Designing a minibinder against ribonuclease P protein component 2

The target is ribonuclease P protein component 2 from Archaeoglobales, a subunit of the enzyme that trims precursor transfer RNA. The site covers a helix and the neighboring strands, with charged residues around its rim.

Target sequence: MKGLPPSLRSRKRYIAFRIIAEKKIDERSLSRALSEKMLSLFGECFAASGLRLEAFDGERGIVRCYREALDKVMVALTLMTHVGGVRVIPLTLGVSGTIKRCKRKYLEV

The starting binder, a helical protein of 71 residues: MSEEELEEIAEEFIEAADSIEEIRTLLAQFQYYSKEFFSEEEDEEEAKKYEKIMEKFAEKAIELMEKEEKR

Predicted starting complex, target first:
């Protein structure tokens, strides 16, 4: 990355989050709930968001998106109240430009 | 808004919250105004303050979920 202009570096962002949930939730249900929230709030913009759940251990996770969609994905996380009927409170832990740093800083306790 | 003001306001409102909906609203407001949201390249002291406040949010959220589950 040294010597490369910013526009040639990754335009992806990795959002680390924690889910406070009234009972255990699985990765597939979480991914579906987040995608549905994005579609509900932003419609066509969801398709261009680059949204992808990269990791989830049942409590903490990382979602990828393009830099331009970062604010939207953050809003969708904040406004997500349920995952498959289970009440949740998502907490955004931080954002990184690479998945390696994101995992190291927020998932490795 | 200063980090000290944001932290003090957050602590008082988190402590006073009496429902999950209040915590959601406070959390949304706090995350919107917090610069720590956007980069690990932020000041280490700012990141630690954000982390402390998020821990308080988590504790209160767990407490309120347990209370509502037992009603």
């Amino acid at each position: 990355m040294k010597g490369l202009p910013p526009s040639l570096r990754s335009r992806k962002r990795y959002i680390a989050f924690r889910i406070i949930a009234e009972k255990k939730i699985d990765e597939r249900s979480l991914s579906r709930a987040l995608s549905e929230k994005m579609l509900s709030l932003f419609g066509e913009c969801f398709a261009a968001s680059g949204l992808r759940l990269e990791a989830f251990d049942g409590e903490r996770g990382i979602v990828r998106c393009y830099r331009e969609a970062l604010d939207k994905v953050m809003v969708a996380l904040t406004l997500m109240t349920h995952v498959g009927g289970v009440r949740v409170i998502p907490l955004t832990l931080g954002v990184s430009g690479t998945i390696k740093r994101c995992k190291r800083k927020y998932l490795e306790v | 808004m200063s980090e000290e003001e944001l932290e003090e306001i957050a602590e008082e409102f988190i402590e006073a919250a009496d429902s999950i909906e209040e915590i959601r609203t406070l959390l949304a407001q706090f995350q919107y105004y917090s610069k720590e949201f956007f980069s690990e390249e932020e000041d280490e002291e700012e990141a630690k303050k954000y982390e402390k406040i998020m821990e308080k949010f988590a504790e209160k959220a767990i407490e309120l979920m347990e209370k509502e589950e037992k009603r």

Every structure and verdict on binding here comes from computation, not experiment. Each candidate is made from, and compared with, the best design so far, called the incumbent. Substitutions are always in the binder.

How do Arg24Met and Phe38Ile fare, given that Arg24 lies against target Thr81 and hydrogen-bonds to the Val88 backbone, while loop residue Phe38 grazes target Val95?

Prediction: The candidate ranks far lower. Met24 touches target Thr81 and Ile89, and Ile38 reaches Met74, Gly94 and Val95. Methionine cannot replace arginine's hydrogen bond, a loss that may outweigh the added packing.

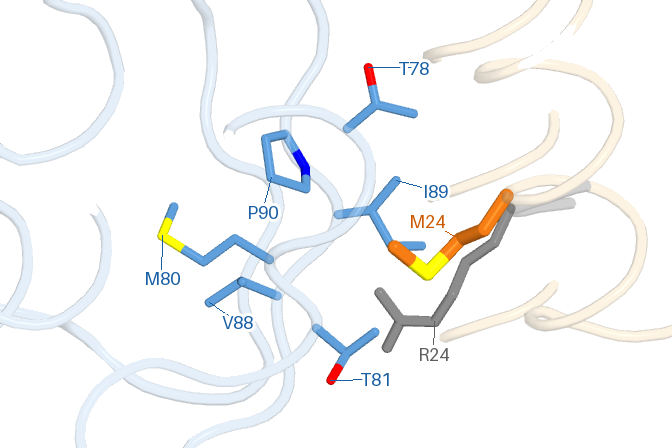
Arg24Met is shown with the old side chain in gray, the new one in orange, and target residues including Thr81, Val88 and Ile89 in blue. Throughout, dashed lines are the polar contacts of just the one model drawn; the text goes by what most predictions agree on, which may be fewer bonds.

In helix 3, Tyr50 hydrogen-bonds to the target's Thr92 backbone and rests on Leu93, while Ala58 brushes target Arg18, Ile20 and Leu91. What follows from Tyr50Lys with Ala58Ser?

Prediction: The pair ranks far lower, and no reliable bound arrangement emerges. Removing tyrosine's bond without a replacement may be costly, as may putting a hydroxyl near nonpolar side chains.

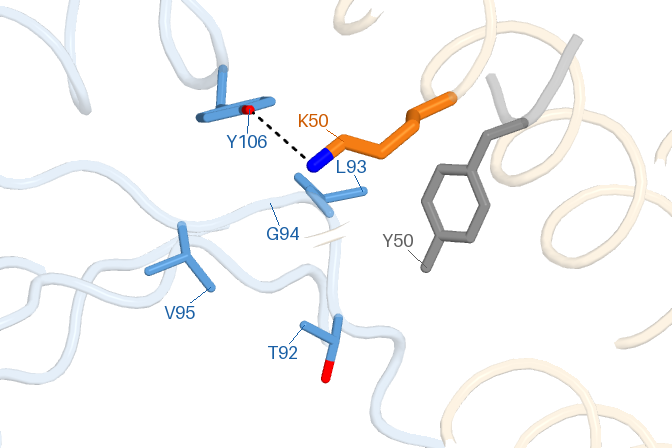
Tyr50Lys appears beside target Thr92, Leu93 and Tyr106.

What happens with Gln31Val and Lys70Ala? Gln31, in helix 2, hydrogen-bonds to target Thr78 and the Thr92 backbone; Lys70, near the binder's end, has no lasting contact.

Prediction: This candidate ranks higher and becomes the incumbent. Val31 settles against target Met74 and Thr78, and binder Leu27 also reaches Thr78. Ala70 stays off the interface, so compact nonpolar packing at position 31 is the likelier explanation.

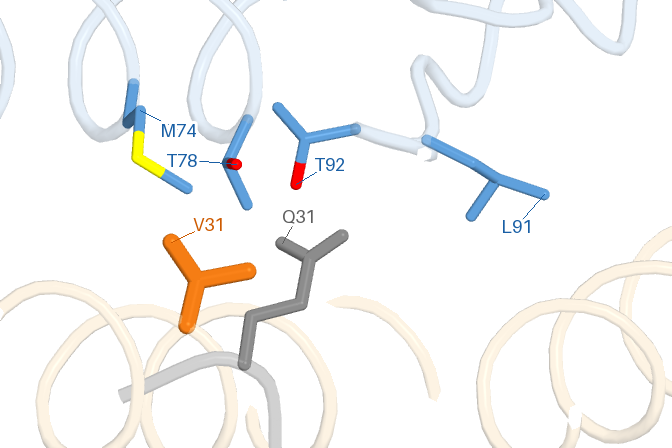
Gln31Val is drawn with target Met74, Thr78 and Thr92.

Arg24 now bonds to the backbone of target Met80 and Val88, and Phe38 lies on target Met74, Gly94 and Val95. Where do Arg24His and Phe38Tyr place the design?

Prediction: Far lower than the incumbent. His24 keeps the bond to target Val88 but not Met80, and Tyr38 makes no steady contact. Histidine's shorter reach may alter how the binder sits, though the two effects cannot be separated.

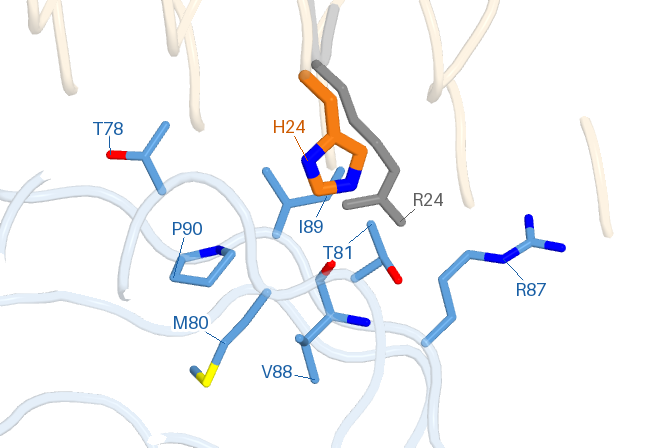
Arg24His is shown among target Met80, Thr81, Val88 and Ile89.

What comes of Lys35Ile and Met65Phe? Lys35 in helix 2 touches target Asp71 and Val75, while Met65 in helix 3 meets target Ala21, Glu22, Arg87 and Ile89.

Prediction: The design ranks higher, and both substitutions carry forward. Phe65 keeps methionine's partners and adds target Ile20 and Val88; Ile35 stays on Asp71. The aromatic ring plausibly fills its patch more fully, although either substitution could contribute.

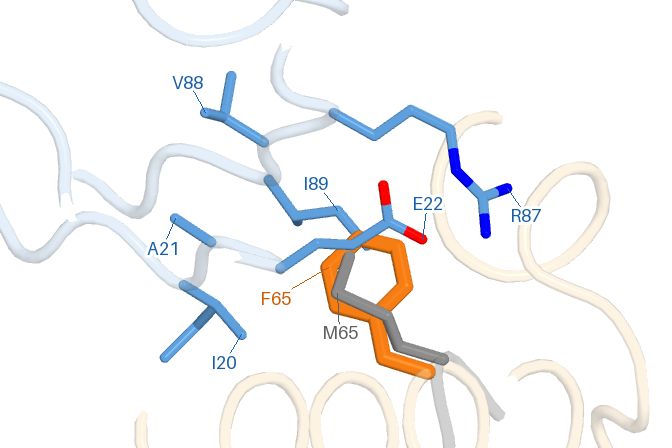
Met65Phe is pictured with target Ile20, Glu22, Arg87, Val88 and Ile89.

Neither Tyr32 in helix 2 nor Ile53 in helix 3 steadily touches the target. How do Tyr32Phe and Ile53Leu compare?

Prediction: They rank about level, and the incumbent stays. Phe32 meets target Val75, Thr78 and Leu79, while Leu53 remains out of contact. Binder Leu27 and Val31 lose some packing, perhaps cancelling the gain.

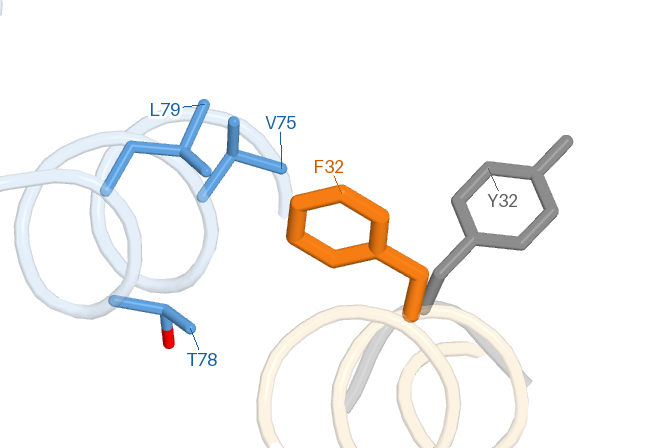
Tyr32Phe appears with target Val75, Thr78 and Leu79.

Val31 sits against target Met74 and Thr78, and Ala61 in helix 3 against target Ile20 and Ile89. What do Val31Tyr and Ala61Phe do?

Prediction: The candidate ranks far lower, with no dependable placement on the target. Both positions are already in contact, so one or both rings probably lack room.

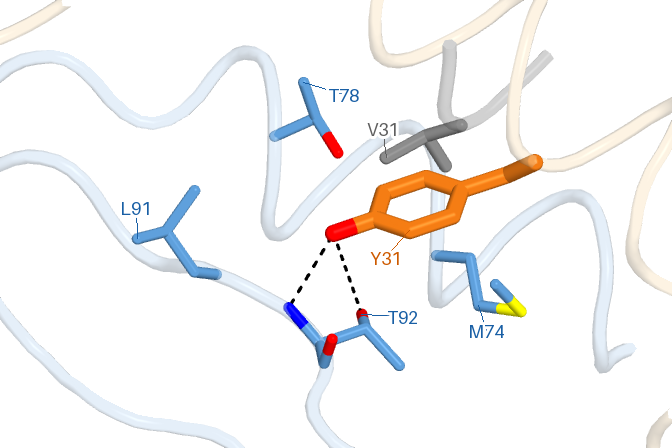
Val31Tyr is shown near target Met74, Thr78 and Thr92.

Do Glu44Asp and Glu68Asp change the ranking? At opposite ends of helix 3, Glu44 skims target Lys105, and Glu68 forms a salt bridge with target Arg87 near the like-charged Glu22.

Prediction: The rank is essentially unchanged, and neither is kept. Asp44 pairs with target Lys105, and Asp68 preserves the Arg87 bridge. These rim positions seem to tolerate a shorter acid.

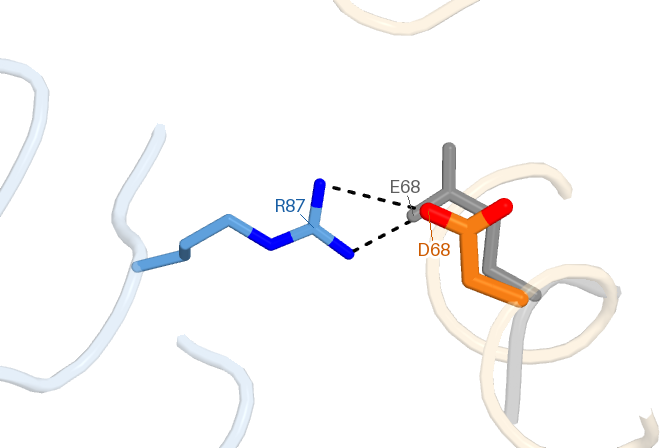
Glu68Asp is drawn beside target Arg87.

What about Glu42Gly with Glu68Thr? Loop residue Glu42 lightly touches target Val95, Ser96 and Arg101, and Glu68 still pairs with target Arg87.

Prediction: This version ranks far lower. Thr68 cannot form the salt bridge, and Gly42 leaves the interface. Since aspartate is tolerated at 68, the lost charge is a reasonable suspect, but glycine may also loosen the loop.

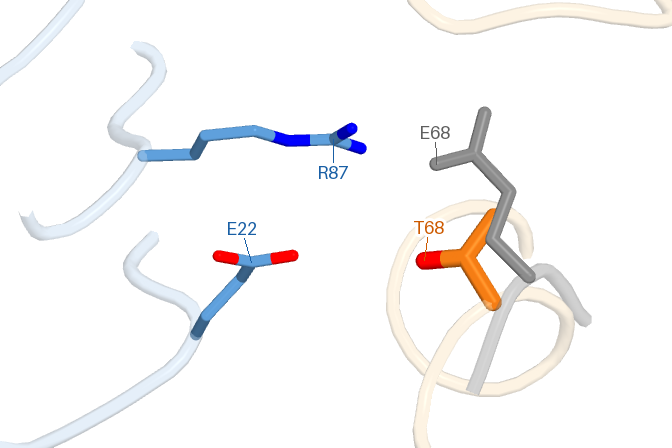
Glu68Thr appears with target Glu22 and Arg87.

On helix 2, Leu27 contacts target Thr78 and Leu91, and Val31 contacts target Met74 and Thr78. How does the design respond to Leu27Phe and Val31Met?

Prediction: It ranks far lower. Phe27 keeps the same partners, but Met31 loses target Met74. Binder Tyr50 also loses a hydrogen bond to target Thr92, and binder Met54 leaves Leu91, suggesting that the added bulk displaces helix 3.

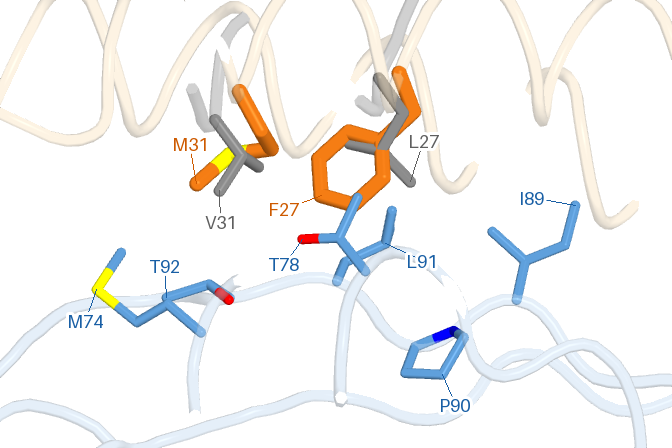
Leu27Phe and Val31Met are shown with target Met74, Thr78, Leu91 and Thr92.

Where do Val31Ala and Phe57Tyr land, with Val31 resting on target Met74 and Thr78, and Phe57 in helix 3 just reaching target Leu91?

Prediction: Far lower, without a trustworthy model of the complex. Alanine may leave a gap, or the new hydroxyl may be buried without a partner; no contacts are available to decide.

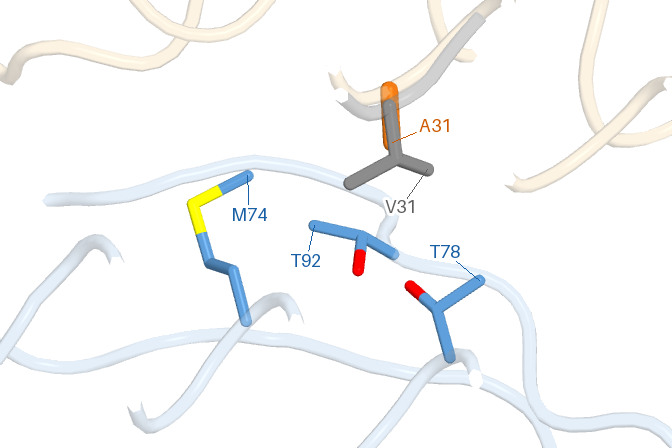
Val31Ala is pictured beside target Met74, Thr78 and Thr92.

Leu27 lies on target Thr78 and Leu91, while its neighbor Ala28 grazes target Thr78 and Leu79. What is the effect of Leu27His and Ala28Trp?

Prediction: The result ranks far lower. His27 retains leucine's partners and Trp28 meets target Val75 and Thr78, but binder Val31 leaves Thr78 and binder Tyr50 loses a bond to Thr92. Crowding by tryptophan and burial of polar histidine are both plausible costs.

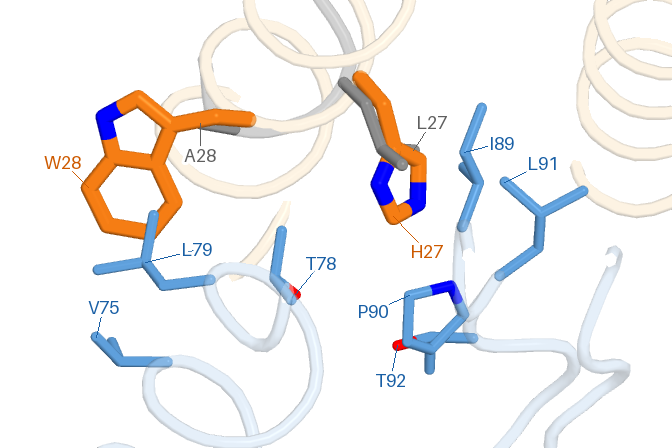
Leu27His and Ala28Trp appear among target Val75, Thr78, Leu79 and Leu91.

How do Ile23Trp and Arg24Asp perform? Ile23 in helix 2 brushes target Ile89, and Arg24 touches target Thr81 while bonding to the Val88 backbone.

Prediction: Together they rank far lower, and the binder's position becomes uncertain. Aspartate cannot donate arginine's hydrogen bond, and tryptophan may be too large for its place.

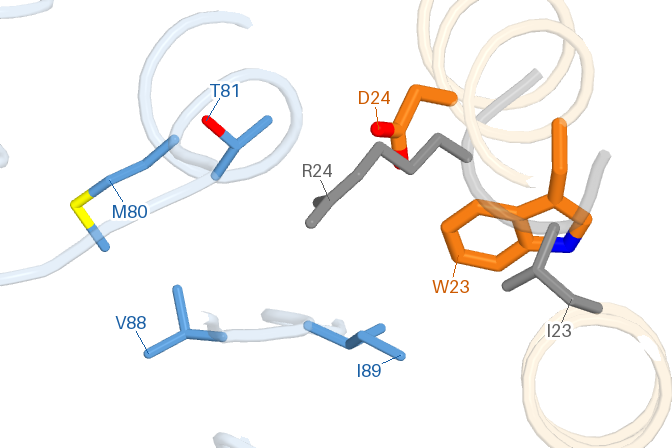
Ile23Trp and Arg24Asp are drawn with target Thr81, Val88 and Ile89.

What if Arg24Asp comes with Glu44Met instead? Arg24 has the same target partners, Thr81 and Val88, and Glu44 only skims target Lys105.

Prediction: The candidate ranks lower. Asp24 gives up the backbone bond and, along with binder Glu21, pairs with target Arg87, while binder Glu68 loses its own bridge there. The milder decline suggests that Trp23 adds to the previous candidate's trouble.

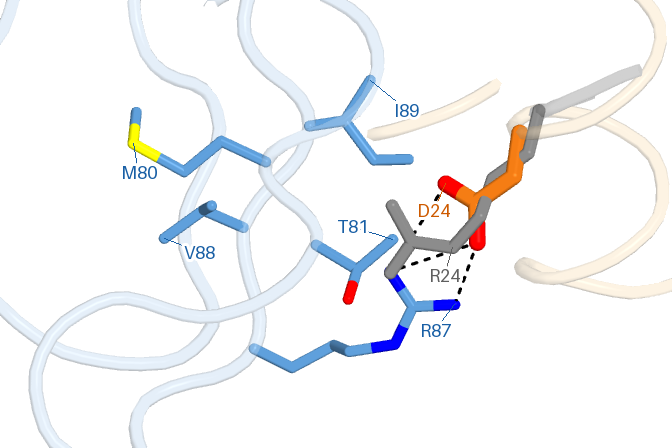
Arg24Asp is shown near target Thr81, Arg87 and Val88.

Along helix 3, Glu51 leans on target Tyr106 and Ala58 on target Ile20. What results from Glu51Tyr and Ala58Ile?

Prediction: A far lower rank, with no convincing bound structure. Both side chains grow and may hold the helix away from the target, but the cause is unresolved.

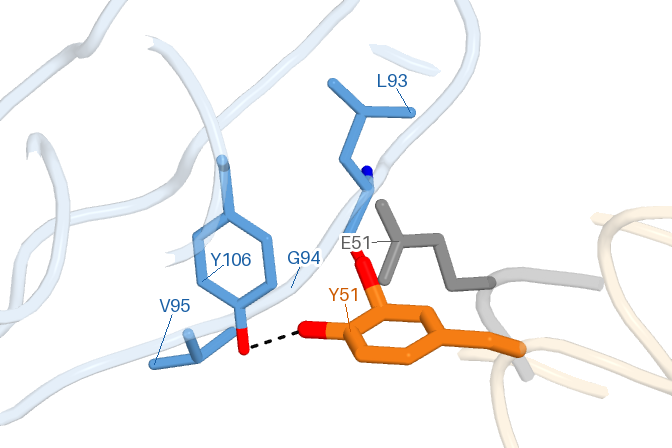
Glu51Tyr appears beside target Leu93, Val95 and Tyr106.

How does Val31Tyr fare alongside Phe65Trp? Val31 touches target Met74 and Thr78; Phe65 covers target Ile20 to Glu22 and Arg87 to Ile89.

Prediction: The combination ranks far lower. Trp65 keeps phenylalanine's partners, but Tyr31 and binder Leu27 lose target Thr78, and binder Tyr50 no longer bonds to Thr92. This pattern hints at crowding around position 31, without clearing tryptophan.

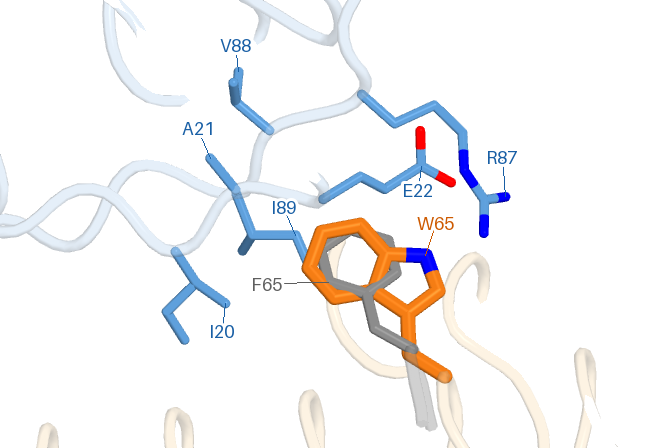
Phe65Trp is pictured among target Ile20, Glu22, Arg87 and Ile89.

With Val31 on target Met74 and Thr78, and Met54 of helix 3 on target Leu91, what do Val31Leu and Met54Leu bring?

Prediction: The design ranks far lower. Both leucines touch target Thr92, but Leu31 loses Thr78, Leu54 loses Leu91, and binder Tyr50 loses its Thr92 hydrogen bonds. Shape apparently matters here even when nonpolar character is conserved.

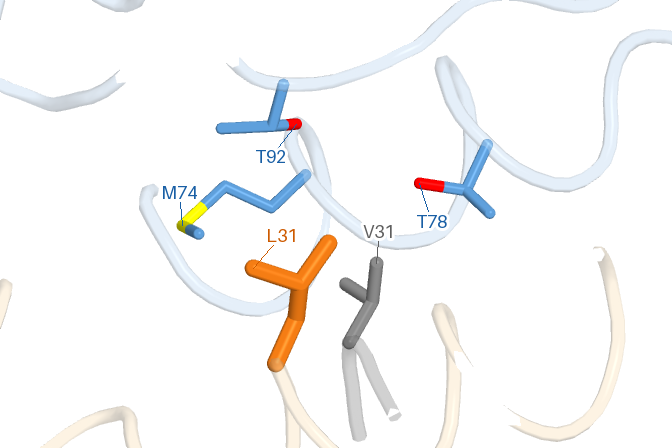
Val31Leu is drawn with target Met74, Thr78 and Thr92.

Phe38 lies on target Met74, Gly94 and Val95. Tyr50 bonds to the backbone and side chain of target Thr92 and touches Leu93. What happens with Phe38Tyr and Tyr50Arg?

Prediction: This pair ranks higher and gives the new incumbent. Tyr38 keeps the ring's packing and takes over the bonds to target Thr92, while Arg50 bonds to the Leu93 backbone. Binder Glu40 gains a salt bridge with target Arg13. Tyr38 makes no steady contact in the earlier candidate carrying His24 and Tyr50, so its value probably depends on context, perhaps on Thr92 being free.

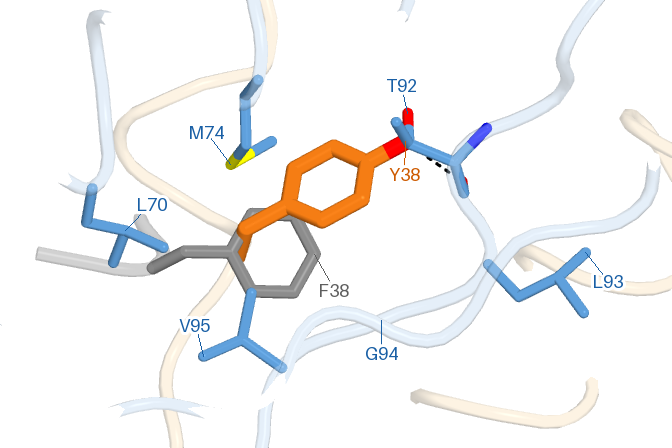
Phe38Tyr is shown with target Met74, Thr92, Gly94 and Val95.

Where do Ser39Trp and Met54Gln rank? Loop residue Ser39 grazes target Val95, and Met54 rests on target Leu91 and Leu93.

Prediction: They rank far lower. Trp39 reaches target Leu70, and Gln54 bonds to the Thr92 backbone but leaves Leu91. Binder Tyr38 loses a bond to Thr92, so the new contacts may come at the expense of better ones.

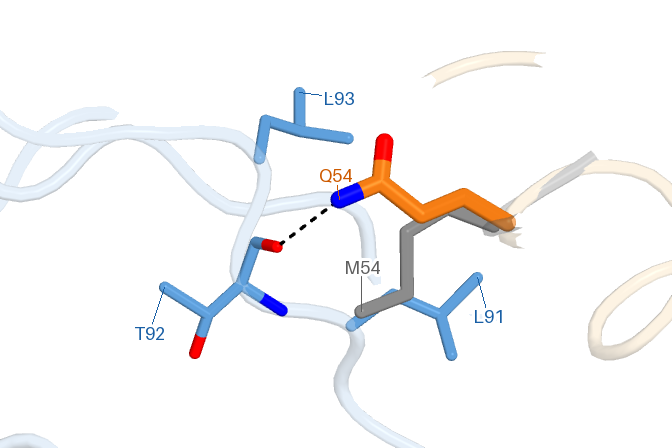
Met54Gln appears beside target Leu91, Thr92 and Leu93.

The best design overall carries Gln31Val, Lys35Ile, Phe38Tyr, Tyr50Arg, Met65Phe and Lys70Ala. It ranks far higher than the start, and its interface is predicted with confidence.

Final sequence: MSEEELEEIAEEFIEAADSIEEIRTLLAQFVYYSIEFYSEEEDEEEAKKREKIMEKFAEKAIELFEKEEAR

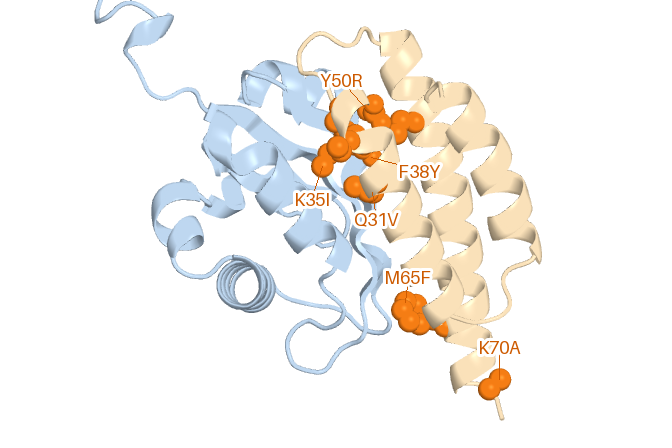
The whole final complex shows the target in pale blue, the binder in pale orange, and side chains that differ from the start as orange spheres.

The predictions favor a closely fitted nonpolar center: binder Leu27 and Met54 on target Leu91, a compact valine at 31 on target Thr78, Ile35 by target Asp71 and Met74, and Phe65 across target Ile20 and Ile89, with alanines at 58 and 61 alongside. They also favor hydrogen bonds to the target's strand backbone, from Arg24 to Val88, Tyr38 to Thr92 and Arg50 to Leu93, and an acid at binder position 68 facing target Arg87.

The predictions disfavor candidates that resize Val31, add bulk at binder positions 23, 27, 28, 58 or 61, replace Arg24 or Met54, remove the charge at 68, or leave target Thr92 without a hydrogen-bond partner. Because the substitutions come in pairs, these preferences for individual positions remain inferences.